The target is a TrkA family protein from Actinomycetes.

Target sequence: MTTEIGTPARVLLVGKRVRVLDELGTALRAVGMVVREETDVDRATTGIDGASVDVLALGRTFTGSKRDRIVTALRAQNPRLKVVEGLAPIPELMVAQVREAVGTPDRDNRIVGAAAYERGDNSIVLILRRAANLDVTLYRLDPMYRVHRLEAFTGPLGPGKQRLPLGRRVGRGERFLVVQADQETTVHPLG

Starting binder: SSEEEDEIIRLALEVLNSDESNLDDYFDKIQKKYFKYVKRVKRKGIKYSKKGKETLRLFRLIAL

Modelled complex:
Amino acid sequence: MTTEIGTPARVLLVGKRVRVLDELGTALRAVGMVVREETDVDRATTGIDGASVDVLALGRTFTGSKRDRIVTALRAQNPRLKVVEGLAPIPELMVAQVREAVGTPDRDNRIVGAAAYERGDNSIVLILRRAANLDVTLYRLDPMYRVHRLEAFTGPLGPGKQRLPLGRRVGRGERFLVVQADQETTVHPLG
Amino acid sequence: SSEEEDEIIRLALEVLNSDESNLDDYFDKIQKKYFKYVKRVKRKGIKYSKKGKETLRLFRLIAL
């Protein structure tokens, strides 16, 4: 079950990079979400009522038993809790990850079924299950952790395999695609 | 160099194992070493070794 229309998503951000948490929290609040930031995973595990949280967003330092404990504790109080593992310190990307978690159908029922970057012809390839109006943004985090943003496509596309040529070379680094297809947000790490 | 990679890996692992609630200052110290290393590899035009790739991976983990 997705969050009902008109109800702001309630997000618990957990991480140890305080400046990053502040930036991410600011971006989430700017789009109308209710955000709690927590740097102490044990305090978050015992001191926060999971029934008050729709999305748990975790920094990448929380793996293994620490991750499992907080996820288990909050899900005991809210079985519908969504868990998002942050992909990068990019505020727009975190917003998209949360929107995907709370508002986009399960994988088999999504407009965008697949996304890839084909380096050989410098193109984004999307597989659409049905026609939609798309807004496609490519984020690249370079090895110096600078964020590069490219609006790759805006407009209607039909079903099937769709190729979106990029107008300029995409440099080195980690790449992430955010696709808004009608009312659906999907996030695709492209490597 | 191998020594740079070893130092960054060691520091990143300390961050990953830390119980501290705010790692910004610790991260800043590692980031300074990491950026110097990345700039040097780029300037020399060489490919990352296996240990170099591990250095990049670990820094990514602690950046968020």

Every structure and binding effect described here was computed, not measured.

The first variant combined Y26P, K42E, F59Y and L64M, and was predicted to bind better than the starting design. The binder's Lys42 had sat near the target's Arg146, positive beside positive, whereas Glu42 formed a salt bridge with target Arg172 and rested against Pro143. That charge reversal may explain the gain, though it was not tested alone. Tyr59 kept the old contact with target Tyr145, Met64 lay along the target's Gly86 to Pro89 loop much as leucine had, and position 26 stayed clear of the interface. All four swaps were kept.

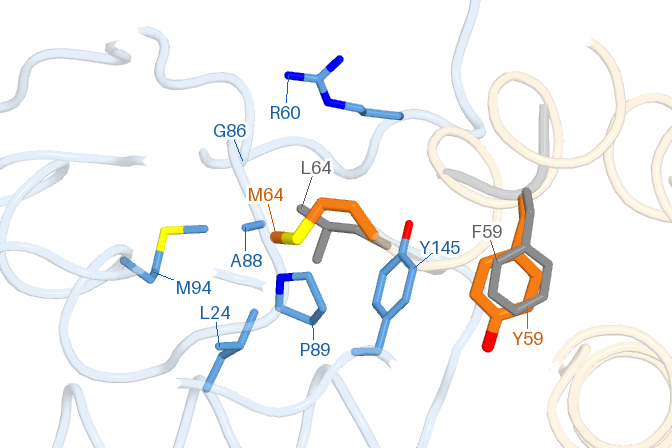
L64M and F59Y near target Arg60, Pro89 and Tyr145, with old side chains gray, new ones orange and target residues blue. In every panel, a dashed line is a polar contact in that particular model; the text goes by what most predictions agree on, which may be fewer bonds.

Next came E42T with R60K, which badly hurt predicted binding. No reliable complex emerged, so the new contacts are unknown. Threonine cannot replace Glu42's salt bridge, and lysine may be a poor substitute for the binder's Arg60, which had paired with target Glu174 and hydrogen-bonded to the backbone of Leu87.

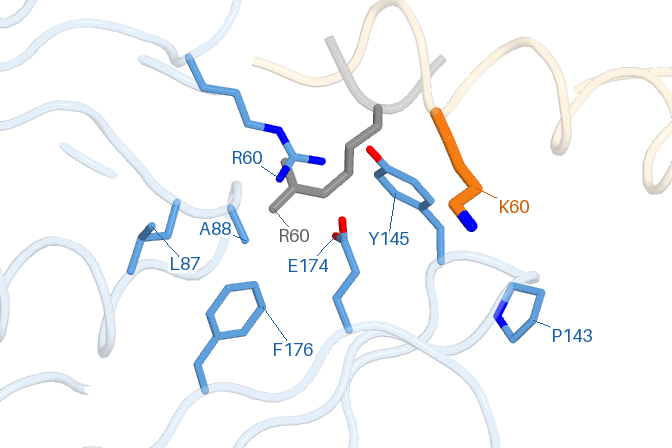
R60K with target Arg60, Leu87, Tyr145 and Glu174.

All told, the variant with L61I and I62T was expected to bind about as well as the best design so far. Both binder positions had only grazed the target. Ile61 settled against the target's Arg60, while Thr62 still just brushed target Arg17 and Thr61. Such marginal positions appeared to tolerate modest changes, but neither swap was kept.

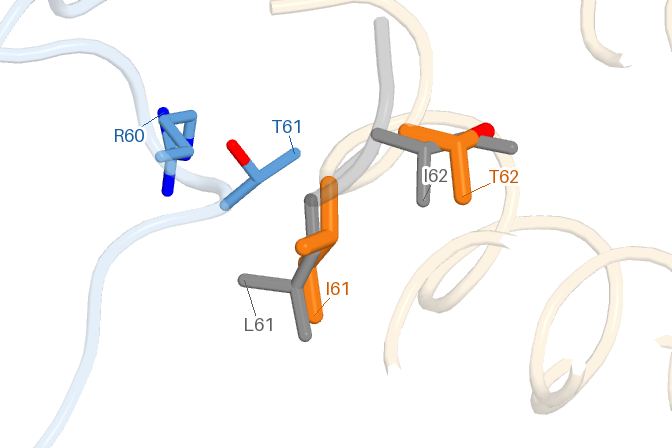
L61I and I62T beside target Arg60 and Thr61.

Relative to the best design so far, D24N with L61I made a far poorer binder in the model. The binder's Asp24, near the start of its second helix, had hydrogen-bonded to the backbone of target Val18 and Arg19. Asn24 only skimmed Val18, and neighboring Leu23 lost its backbone bond to target Lys16. Ile61 lay against target Arg60 and Thr61 and had been tolerated before, so suspicion falls on D24N. A neutral amide probably suits these backbone NH groups less well than a carboxylate.

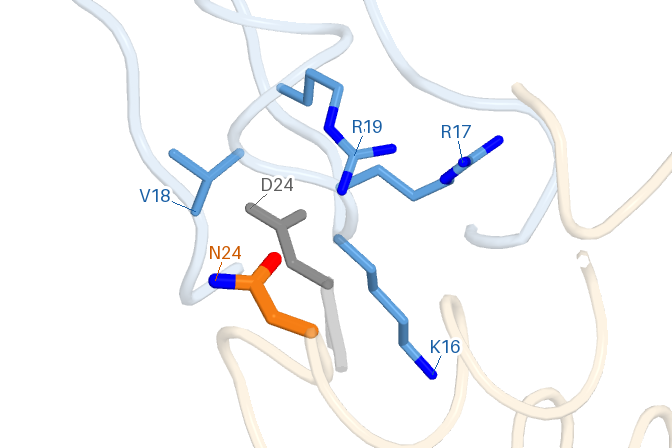
D24N beside target Lys16, Arg17, Val18 and Arg19.

The combination of E20W, L23D, Y48D and M64E sharply weakened predicted binding and left no dependable pose. The binder's Glu20 and Leu23 had made backbone bonds to target Lys16, Tyr48 had grazed target Arg172, and Met64 had covered target Ala88 and Pro89. Putting charges where leucine and methionine had packed was plausibly costly, but the four effects cannot be separated.

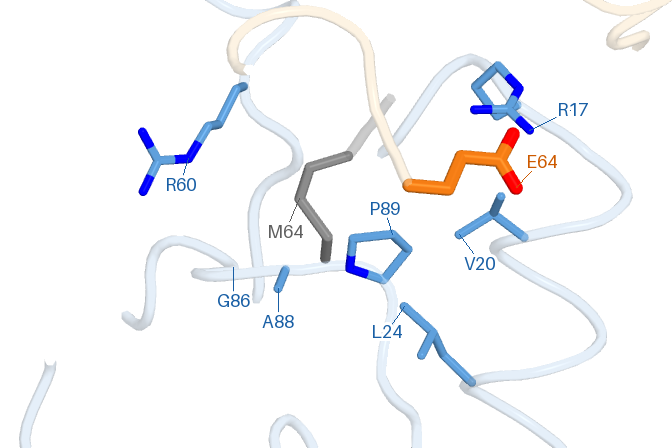
M64E, laid onto the earlier design's pose, near target Arg60, Ala88 and Pro89.

A variant carrying S21Y, K39E, E42D and I62Q was predicted to bind much more weakly, and the model could not place it with confidence. The binder's Ser21 had touched target Thr39, Lys39 had leaned on target Met144, and Ile62 had been peripheral. Tyrosine may be too bulky at 21, or the shorter Asp42 may have fallen short of target Arg172.

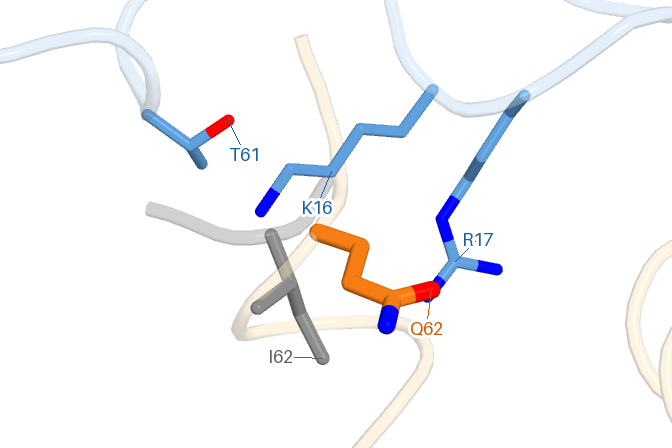
I62Q near target Lys16, Arg17 and Thr61.

Swapping in D24I and F27V produced a far poorer binder by prediction. Val27 still met target Arg17, as phenylalanine had, but Ile24 made no lasting contact. Its side chain cannot accept the hydrogen bonds that aspartate took from the target backbone. The binder's nearby loop also lost bonds to target Lys16 and Thr39, and new ones to Arg172 evidently did not compensate.

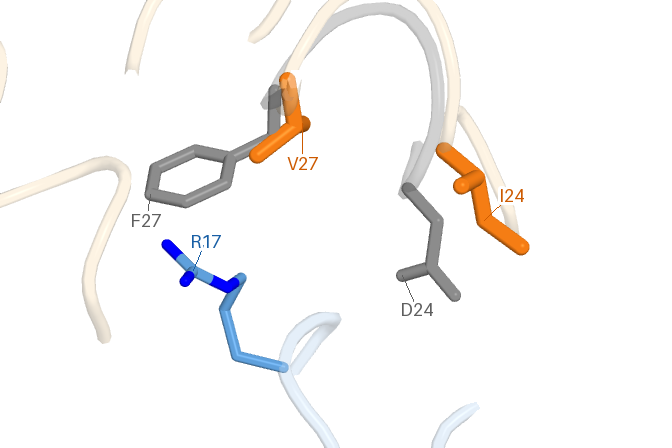
D24I and F27V with target Arg17, the old binder laid onto the new pose.

Together, S21D, F35I, E42F and M64I hurt predicted binding. The binder's Asp21 gave up serine's contact with target Thr39 and sat near target Asp40, a likely repulsion. Phe42 rested on target Arg172 but could form no salt bridge. Ile35 held target Met144 while losing Tyr145, and Ile64 touched target Leu87 instead of Pro89. The charge changes looked the likeliest culprits.

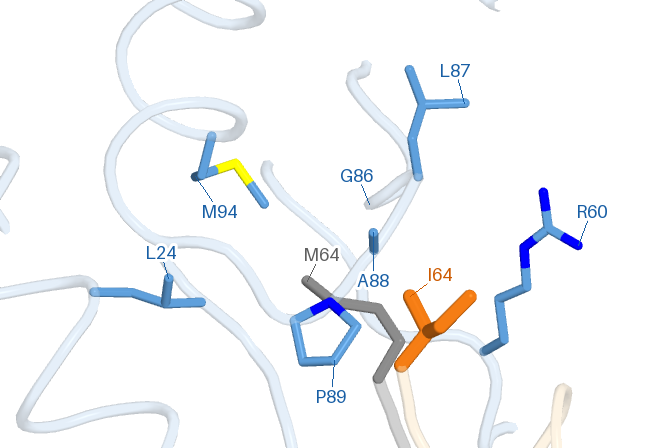
M64I near target Arg60, Gly86, Leu87, Ala88 and Pro89.

The D19G, Y34V, F35V and L61K variant was expected to bind far more weakly, and yielded no trustworthy complex. Glycine removed the binder's salt bridge from Asp19 to target Lys66, and the valines shrank two aromatic side chains facing target Pro143 to Tyr145. Lys61 added positive charge where leucine had brushed the target's Arg60. Any of these could have contributed.

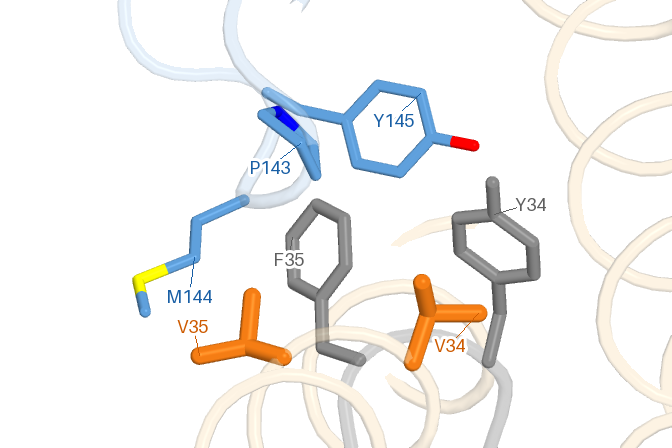
F35V and Y34V opposite target Pro143, Met144 and Tyr145.

With D28L and E42I, the design became a much poorer binder in the model and had no convincing pose. The binder's Asp28 had paired with target Arg19, and Glu42 with target Arg172. Hydrophobic replacements can form neither salt bridge, which probably mattered against such an arginine-rich surface.

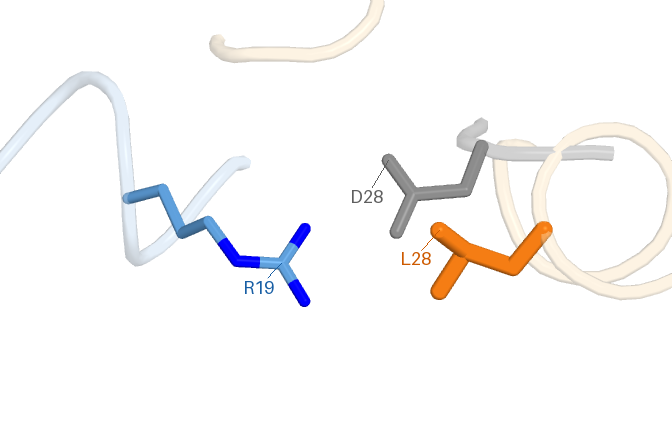
D28L, laid onto the earlier design's pose, with target Arg19.

Pairing L13K with F35I helped predicted binding. Position 13, in the binder's first helix, had no stable target contact before or after. Ile35 again kept target Met144 and let go of Tyr145, while binder Asp24 regained a salt bridge to target Arg17, and Tyr34 a hydrogen bond to the backbone of target Pro143. The swaps' own contacts do not explain the gain, but F35I now seemed an unlikely cause of the earlier four-swap loss. Both were carried forward.

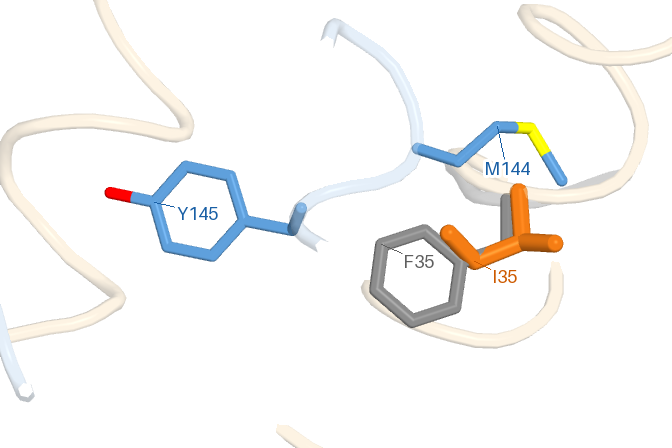
F35I beside target Met144 and Tyr145.

Overall, the S21D and E54K variant was predicted to bind more weakly than this updated design. The binder's Asp21 again traded contact with target Thr39 for a place near Asp40, and binder Asp24 lost its bridge to target Arg17. Position 54 stayed away from the target. Two losses featuring S21D suggest that a negative charge is unwelcome here.

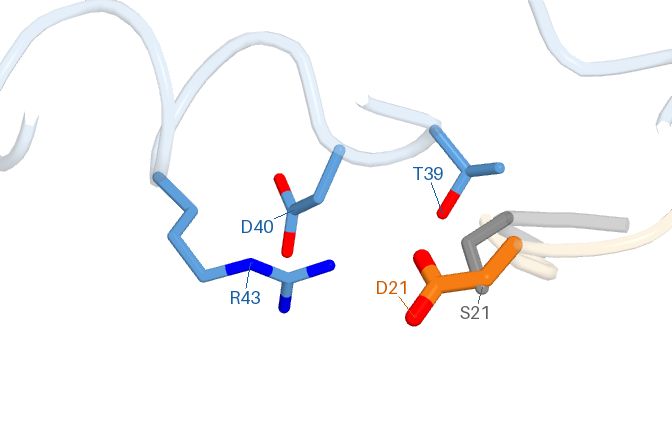
S21D near target Thr39, Asp40 and Arg43.

Against the best design so far, N17A, F27M, D28Y and L61F gave a far weaker predicted binder. Position 17 remained out of contact, Met27 kept the packing on target Arg17, and Phe61 touched target Thr63 as well as Arg60. Tyr28, however, lost aspartate's salt bridge to target Arg19, and binder Asp24 lost its bridges to Arg17 and Arg19. Losing this charge pairing probably outweighed any added packing.

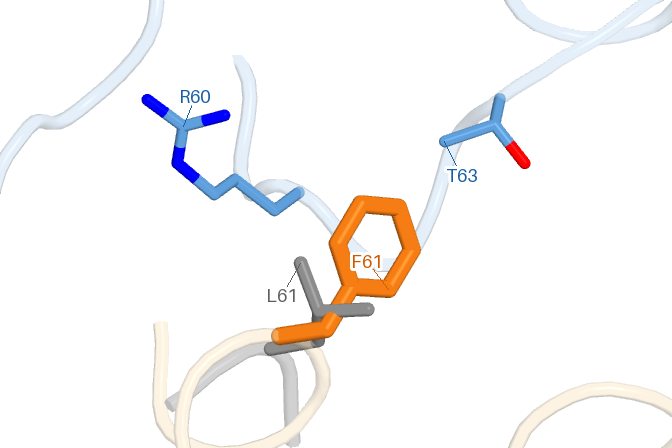
L61F beside target Arg60 and Thr63.

Introducing E20I and T55I improved predicted binding. The binder's Ile20 kept the same bond to target Lys16, made through the backbone and so needing no glutamate. Position 55 had no lasting target contact either way. Elsewhere, binder Tyr34 packed against target Tyr145, and the two chains' Arg60 residues came into contact. The benefit may have been indirect, since neither isoleucine added a contact. Both were kept.

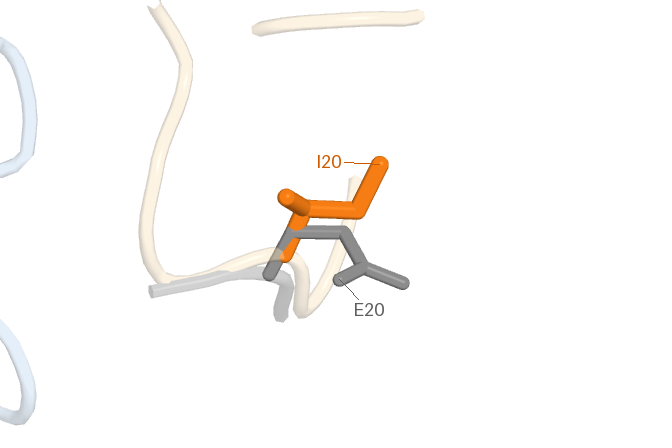
E20I, with no target residue close enough to be drawn.

The L23N and Y48R variant was expected to bind more weakly. The binder's Leu23 had packed against target Lys16 and Thr61 and bonded to the Lys16 backbone, whereas Asn23 only brushed target Val18. The preceding loop rearranged its contacts, perhaps because leucine had held it in place. Arg48 also set a positive charge near target Arg172, which tyrosine had merely grazed.

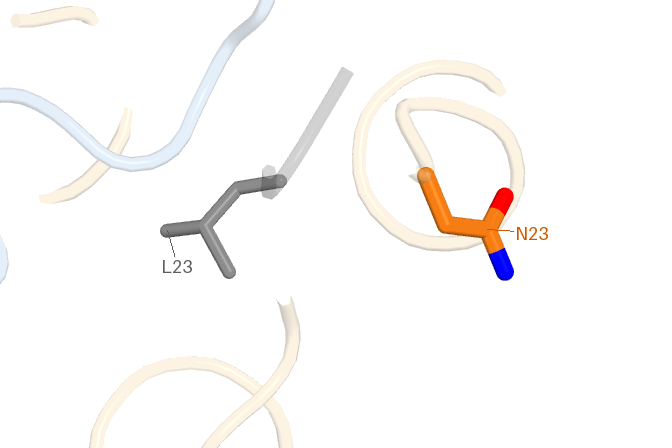
L23N, with the old binder laid onto the new pose and no target residue close enough to be drawn.

The best design overall carried L13K, E20I, Y26P, F35I, K42E, T55I, F59Y and L64M. It was predicted to bind far better than the starting design, with a confidently modelled interface.

Final binder: SSEEEDEIIRLAKEVLNSDISNLDDPFDKIQKKYIKYVKRVERKGIKYSKKGKEILRLYRLIAM

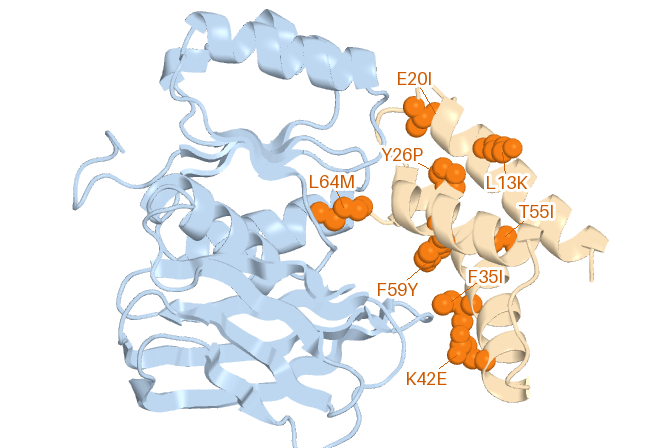
The final complex, with the target pale blue, the binder pale orange and side chains that differ from the start as orange spheres.

For this target, the predictions favor acidic side chains aimed at its arginines, though every swap was judged in combination. The best-supported case is the binder's Asp24, which engaged both the backbone and the positive charges of target Arg17 to Arg19. Asp28 facing target Arg19 and Glu42 facing target Arg172 also look worth preserving, as does the binder's Arg60 opposite target Glu174.

Around those charges, the predictions favor hydrophobic packing. The binder's Leu23 belongs against target Lys16, Phe27 against Arg17, and a side chain such as Met64 along the Gly86 to Pro89 loop. Binder Tyr34, Ile35, Val38 and Tyr59 cover the target's Pro143 to Tyr145, and position 35 need not be aromatic. The binder loop from 18 to 23 supplies backbone bonds to target Lys16, with a small, neutral residue at 21. The changes to avoid appear to be removing the acids at 24, 28 or 42, putting a polar side chain at 23, and placing like charges beside target Asp40 or Arg172.